Client: The target is a DUF1798 family protein from Bacillaceae: MDNQKVYILTLKLIQENQFLLNTYMNVRESGMAKDFFQDVQPYCDELKAAIDEWLPLAVLWVETNQPKHLFAIQLKNTAENLQMVSVRAFYPETSLKRFKSHIQSIDYVLNRLKDELEG
The starting binder is an 81-residue minibinder: DDDDDEEIERLLEEYEERLAGLSETQLFALRPFVRRVINVLDDMADDDDVDEDDRRRLRANLRFFRRLFFVVADKLAAARQ

Co-folded model of the target and the binder:
Amino acid sequence: MDNQKVYILTLKLIQENQFLLNTYMNVRESGMAKDFFQDVQPYCDELKAAIDEWLPLAVLWVETNQPKHLFAIQLKNTAENLQMVSVRAFYPETSLKRFKSHIQSIDYVLNRLKDELEG
Amino acid sequence: DDDDDEEIERLLEEYEERLAGLSETQLFALRPFVRRVINVLDDMADDDDVDEDDRRRLRANLRFFRRLFFVVADKLAAARQ
């Protein structure tokens, strides 16, 4: 029943993960800090709300359907990593290599779930 | 150094003004978010591949957000009285 909802939320998180890479690059390139109250907190709060809605549905789906090579722990780690990168994107003083690696790991898991939901 | 500390004090004064308009509900939500920012920045400052200038900036940001955390906590406690 909720397969459509978890699918839509998975697509949203794939899009948000791509937006975070763009955000990191934009902040890093411009050197201009985003406003904490007007930009950073509202975005991170909205993303967290989407993750909190997505994660229990995604975990239930994976535990029920038991797809090969996709496990609940990967989804839980992805949720934590999304919240971590959502902060890092606005404070790009650190390694671009590490940030891209986080983005790629998140993208991999989300697309694995998307593919399984599609069939 | 002392220049970073002066900038932190100016930012805290600016943030104090913006915090004054927040409700108890908004302050309650802000406190755990500031904690997350602190934790993320602390992890970043420990990365081996961060250069000296970036590490200094991260540590200055950490000092700021750690102080902000206590300012938010104090305002939340005052709002609940």
């Amino acid at each position: 029943m909720d397969n459509q909802k978890v699918y839509i939320l998975t697509l949203k998180l794939i899009q948000e993960n791509q937006f975070l890479l763009n955000t990191y690059m934009n902040v890093r390139e411009s050197g201009m800090a985003k406003d904490f109250f007007q930009d950073v907190q509202p975005y991170c709060d909205e993303l967290k709300a989407a993750i909190d809605e997505w994660l229990p549905l995604a975990v239930l789906w994976v535990e029920t359907n038991q797809p090969k090579h996709l496990f609940a722990i990967q989804l839980k780690n992805t949720a934590e990593n999304l919240q971590m990168v959502s902060v890092r994107a606005f404070y790009p003083e650190t390694s671009l290599k590490r940030f891209k690696s986080h983005i790629q790991s998140i993208d991999y898991v989300l697309n694995r779930l998307k593919d399984e939901l599609e069939g | 150094d002392d220049d970073d500390d002066e900038e932190i004090e100016r930012l805290l004064e600016e943030y104090e003004e913006r915090l004054a308009g927040l409700s108890e509900t908004q302050l309650f939500a802000l406190r755990p978010f500031v904690r997350r920012v602190i934790n993320v920045l602390d992890d970043m400052a420990d990365d081996d591949d961060v250069d000296e200038d970036d590490r200094r900036r991260l540590r200055a940001n950490l000092r700021f957000f750690r102080r902000l955390f206590f300012v938010v906590a104090d305002k939340l406690a005052a709002a609940r009285q």
What is the site like?

Consultant: The target offers hydrophobic side chains, including Phe36, Phe37, Met84, Val87 and Tyr91, alongside charged Asp35, Arg88, Glu93 and Arg98. The binder meets them with three helices and an acidic loop. All structures and binding outcomes here come from modelling, not measurement.

Client: In the first round, binder leucine 30 to phenylalanine beats the starting design. Agree or disagree?

Consultant: Disagree; predicted binding is worse. Leu30, in the second helix, rests against target Phe36. The ring also reaches target Phe37 and Gln41, so the extra contact doesn't explain the decline. The start remains the incumbent, our best so far.

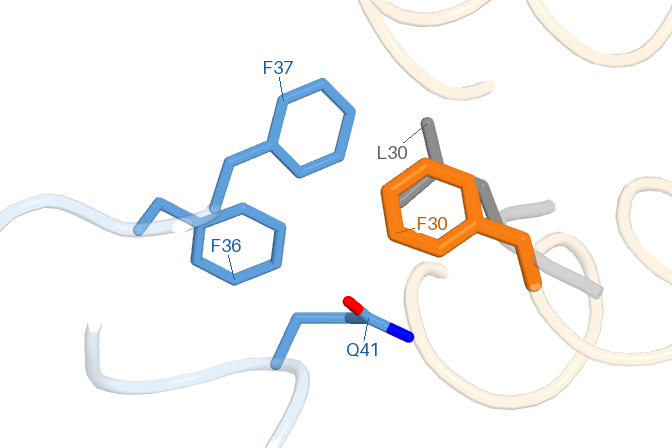
Leucine 30 to phenylalanine near target Phe36, Phe37 and Gln41, with the old side chain gray, the new orange and target residues blue. Each close-up shows one of several predicted models, with close polar atoms joined by dashes; the text follows the consensus of the predictions, so the two can differ.

Client: How does binder arginine 36 to lysine affect complex formation?

Consultant: It is predicted to change little. Lysine keeps this second-helix position's positive charge and hydrogen bond to target Gln83, but loses the packing against Gln83 and Val87, which seems dispensable.

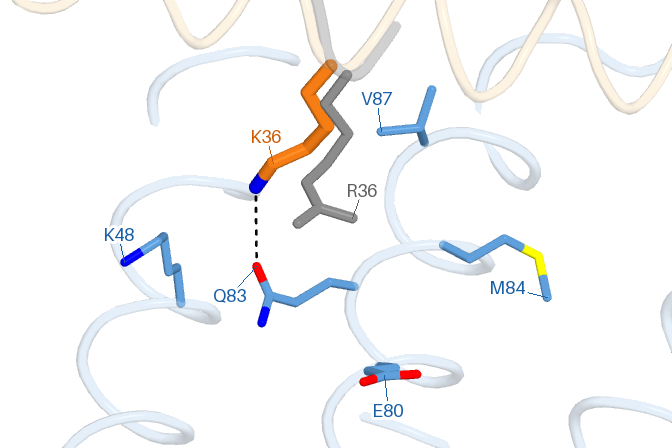
Arginine 36 to lysine, with target Gln83 and Val87.

Client: Is the binder improved by leucine 30 to tyrosine?

Consultant: It appears not; predicted binding is far worse. No reliable bound arrangement emerges to compare with leucine's contact on target Phe36. A bulky ring with a hydroxyl may be hard to accommodate here.

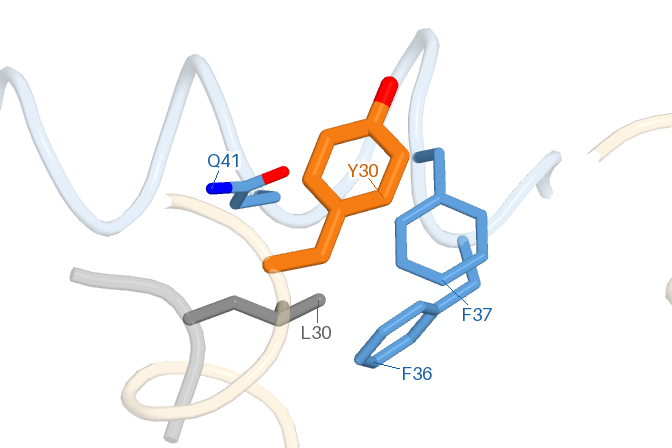
Leucine 30 to tyrosine, with target Phe36, Phe37 and Gln41.

Client: Does binder phenylalanine 65 to valine loosen the hold?

Consultant: No, the modelled hold is about the same. The third-helix ring lies against target Phe36 and Tyr91, which valine only grazes. Binder Tyr15 gains a hydrogen bond to the target's Phe36 backbone, perhaps compensating.

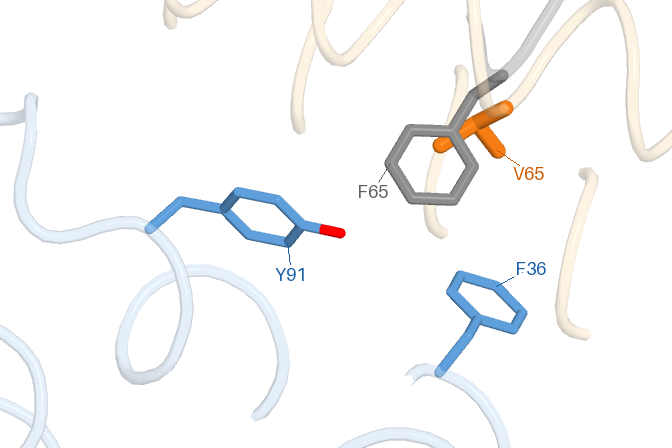
Phenylalanine 65 to valine, with target Phe36 and Tyr91.

Client: Binder arginine 36 to valine beats the incumbent. Agree?

Consultant: Disagree; they are predicted to be about equal. Valine still touches target Gln83, without the hydrogen bond or the Val87 contact. Neither that bond nor the charge looks essential.

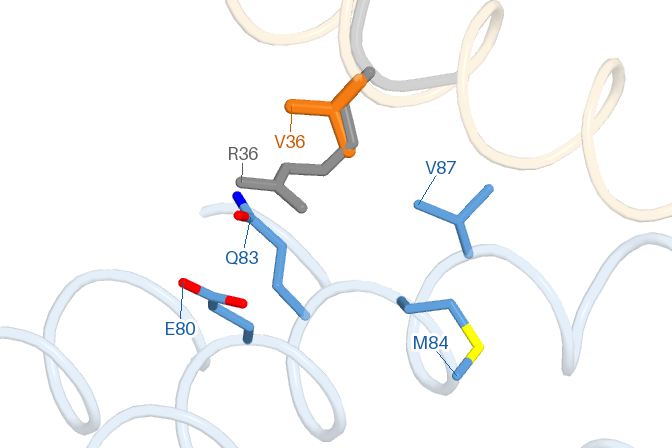
Arginine 36 to valine, with target Gln83 and Val87.

Client: What does binder leucine 30 to glutamine do to complex formation?

Consultant: It is predicted to disfavor it. Glutamine trades packing on target Phe36 for a hydrogen bond to target Gln41, while binder Leu19 and Phe33 lose contacts. With both rings also faring worse, this spot seems to prefer a medium-sized, nonpolar side chain.

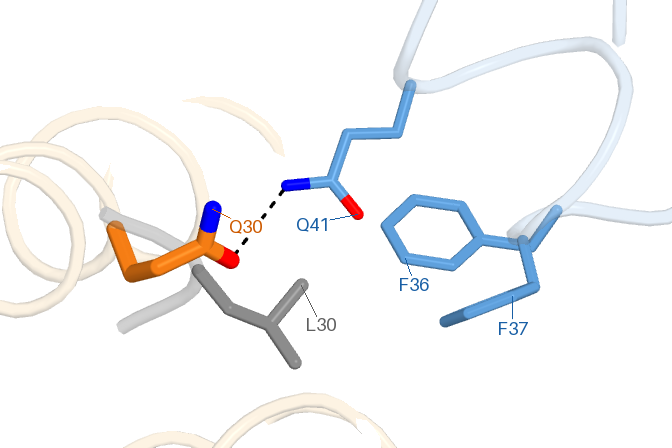
Leucine 30 to glutamine, with target Phe36, Phe37 and Gln41.

Client: Does valine 40 to methionine improve the binder?

Consultant: Apparently not; computed binding falls sharply. This second-helix valine nestles against target Met84 and Val87, whereas methionine yields no trustworthy placement of the binder. The longer chain probably lacks room.

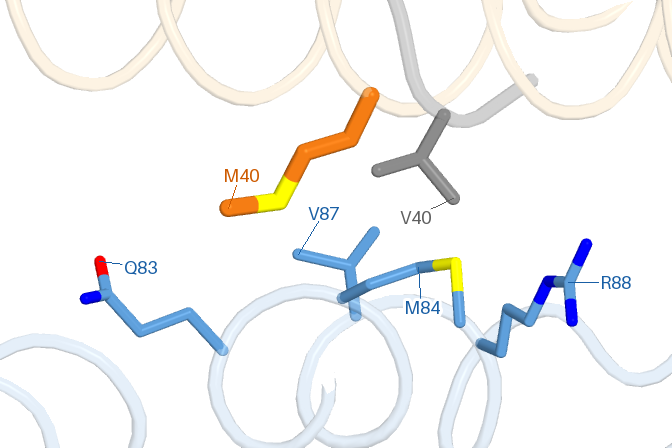
Valine 40 to methionine, with target Met84 and Val87.

Client: Does binder arginine 36 to asparagine weaken the grip?

Consultant: Yes, the predicted grip is far weaker. Asparagine loses target Gln83 and hardly reaches Val87, while binder Glu14 comes near the like-charged target Asp35. Since valine manages without the hydrogen bond, lost packing or asparagine's poor fit in helices is a likelier cause.

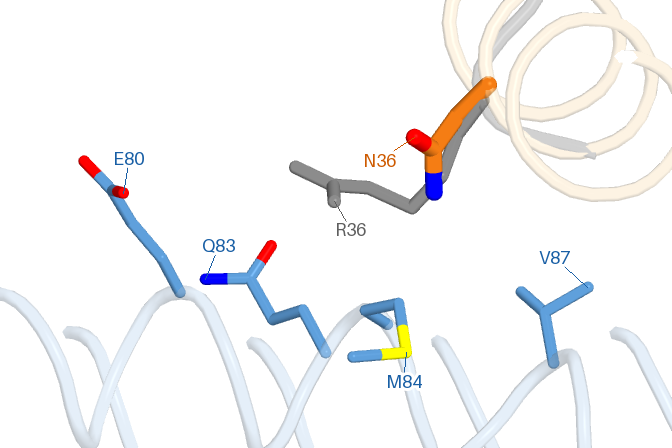
Arginine 36 to asparagine, with target Gln83 and Val87.

Client: Binder leucine 41 to phenylalanine outdoes the incumbent. Agree or disagree?

Consultant: Agree; it is predicted to bind far better and becomes the incumbent. Both side chains reach from the second helix to target Tyr91, but a ring plausibly gives that aromatic neighbor a broader surface. Binder Val34 also gains contact with target Phe36, and binder Arg36 leaves target Gln83 and Val87 for a salt bridge with Asp45 and packing on Lys48.

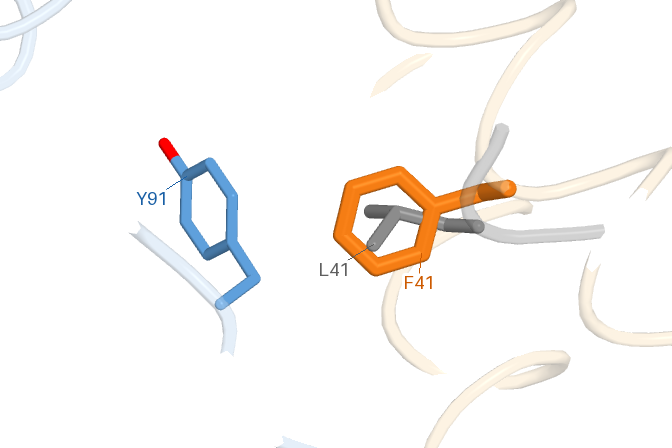
Leucine 41 to phenylalanine, with target Tyr91.

Client: With Phe41 carried forward, how does binder phenylalanine 33 to methionine affect complex formation?

Consultant: It is predicted to be strongly disfavored. This second-helix ring spans target Phe36, Val40, Gln41 and Cys44; methionine keeps only Phe36 and Cys44. Binder Arg36 also loses its salt bridge. A flexible chain seems a poor substitute for the broad ring.

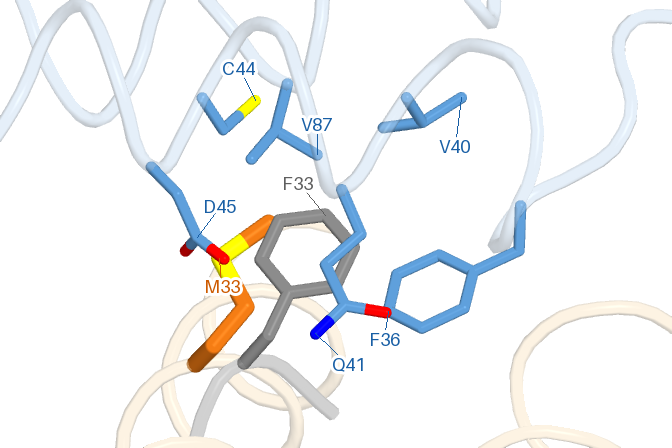
Phenylalanine 33 to methionine, with target Phe36, Val40, Gln41 and Cys44.

Client: Is the binder improved by leucine 58 to tyrosine?

Consultant: It appears not; predicted binding hardly changes. Tyrosine keeps this third-helix position's contact with target Glu93 and adds a hydrogen bond. Such bonds compete with water, which may cancel the benefit.

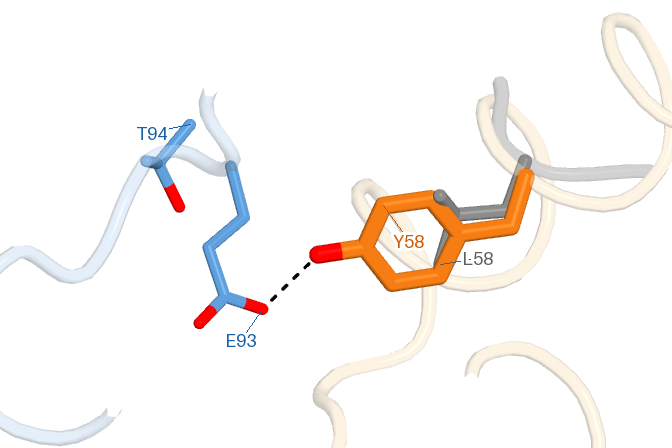
Leucine 58 to tyrosine, with target Glu93 and Thr94.

Client: Does binder phenylalanine 33 to tyrosine reduce the hold?

Consultant: Yes, greatly in the prediction, with no dependable complex to inspect. Only a hydroxyl is added, suggesting that the ring's niche by target Val40 and Cys44 lacks space or a partner for it.

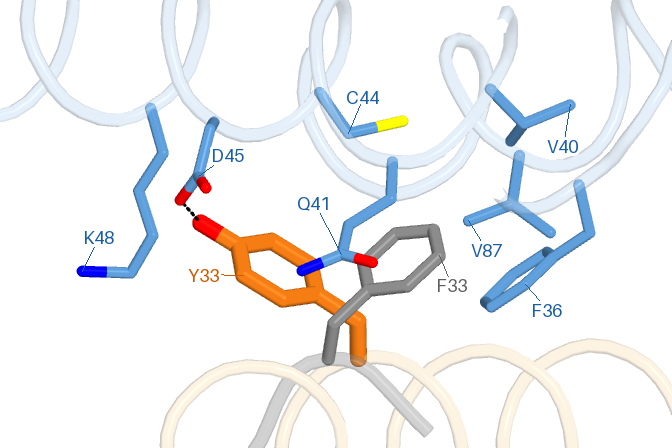
Phenylalanine 33 to tyrosine, with target Phe36, Val40, Gln41 and Cys44.

Client: Binder aspartate 54 to alanine beats the incumbent. Agree?

Consultant: Agree; predicted binding is better, and it takes over as incumbent. Either residue, in the third helix, only brushes target Glu93. Alanine may help by removing a negative charge near that glutamate, or by steadying the helix. In the binder's loop, Asp47 gains a salt bridge to target Arg88, and Asp49 gains hydrogen bonds to target Ser95.

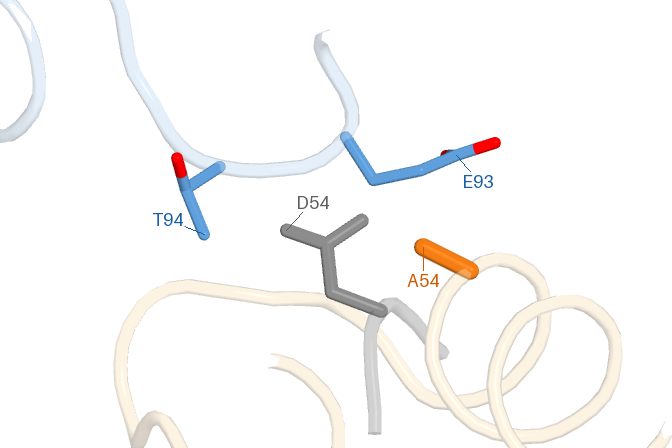
Aspartate 54 to alanine, with target Glu93 and Thr94.

Client: With Phe41 and Ala54 in place, what does binder aspartate 47 to glutamate do to complex formation?

Consultant: It is predicted to leave it about unchanged. Both acids bridge to target Arg88 and Arg98. Glutamate adds a hydrogen bond to target Thr94, but binder Arg36 loses its bridge to target Asp45. The loop apparently accepts either length.

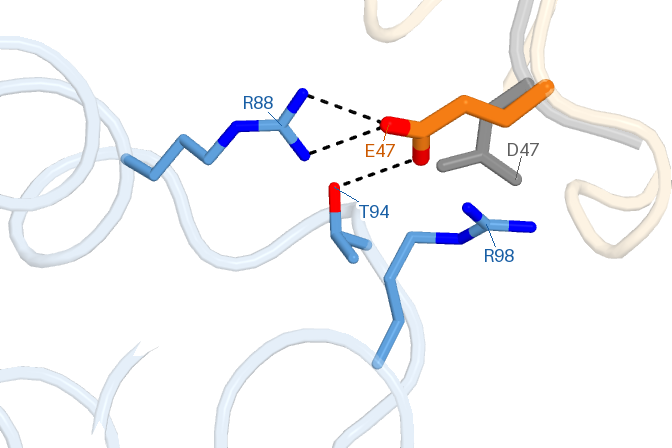
Aspartate 47 to glutamate, with target Arg88, Thr94 and Arg98.

Client: Does phenylalanine 33 to leucine improve the binder?

Consultant: It appears not; modelled binding worsens. Leucine retains target Phe36, Gln41 and Cys44 but, like methionine, misses Val40, and binder Tyr15 again loses target Phe36. Being hydrophobic seems insufficient without the ring's shape.

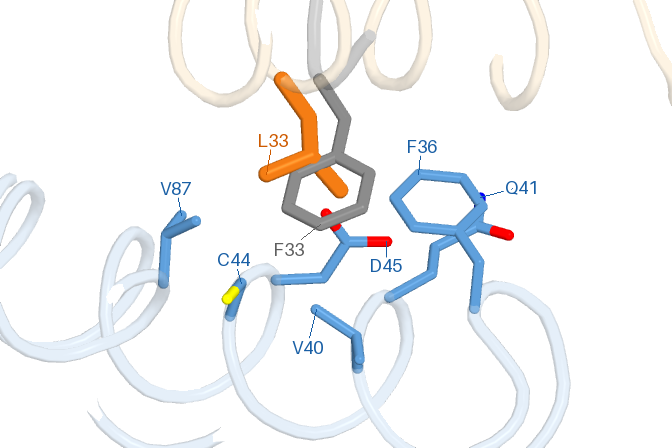
Phenylalanine 33 to leucine, with target Phe36, Val40, Gln41 and Cys44.

Client: Does binder phenylalanine 65 to histidine loosen the hold?

Consultant: No, the predicted hold is much the same. In this incumbent, phenylalanine leans only on target Phe36, as does histidine. Together with valine's result, that suggests a forgiving position.

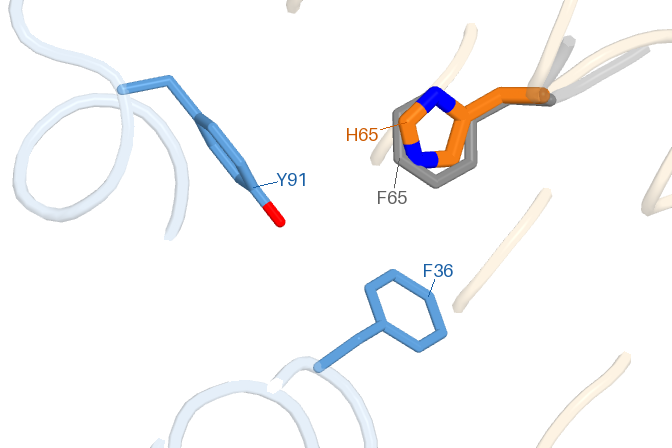
Phenylalanine 65 to histidine, with target Phe36 and Tyr91.

Client: Which design is best overall?

Consultant: The one with two mutations, leucine 41 to phenylalanine and aspartate 54 to alanine. It is predicted to bind far better than the start, with a confidently modelled interface.
Its sequence is: DDDDDEEIERLLEEYEERLAGLSETQLFALRPFVRRVINVFDDMADDDDVDEDARRRLRANLRFFRRLFFVVADKLAAARQ

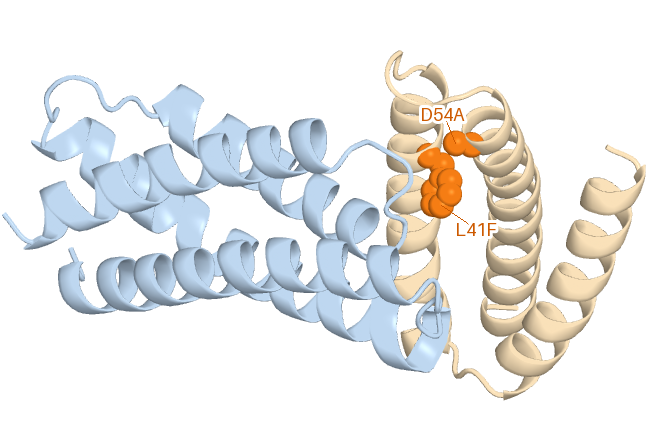
The final complex, with the target pale blue, the binder pale orange and the mutated side chains Phe41 and Ala54 as orange spheres.

Client: What does this target want from a binder?

Consultant: The predictions favor a closely fitted hydrophobic core: binder Phe33 across target Phe36, Val40, Gln41 and Cys44, binder Leu30 beside target Phe36, compact binder Val40 against target Met84 and Val87, and binder Phe41 on target Tyr91. Binder Tyr15 and Leu19 cover target Phe37, though neither is varied.

Around that core, the best model pairs an acid at binder position 47 with target Arg88 and Arg98, and alanine is preferred to aspartate at 54, near target Glu93. Binder positions 58 and 65 tolerate the replacements tried, as does 36 apart from asparagine.

The predictions argue against rings or glutamine at binder position 30, methionine at 40, and tyrosine, methionine or leucine at 33. An extra contact or hydrogen bond alone is no promise of improvement.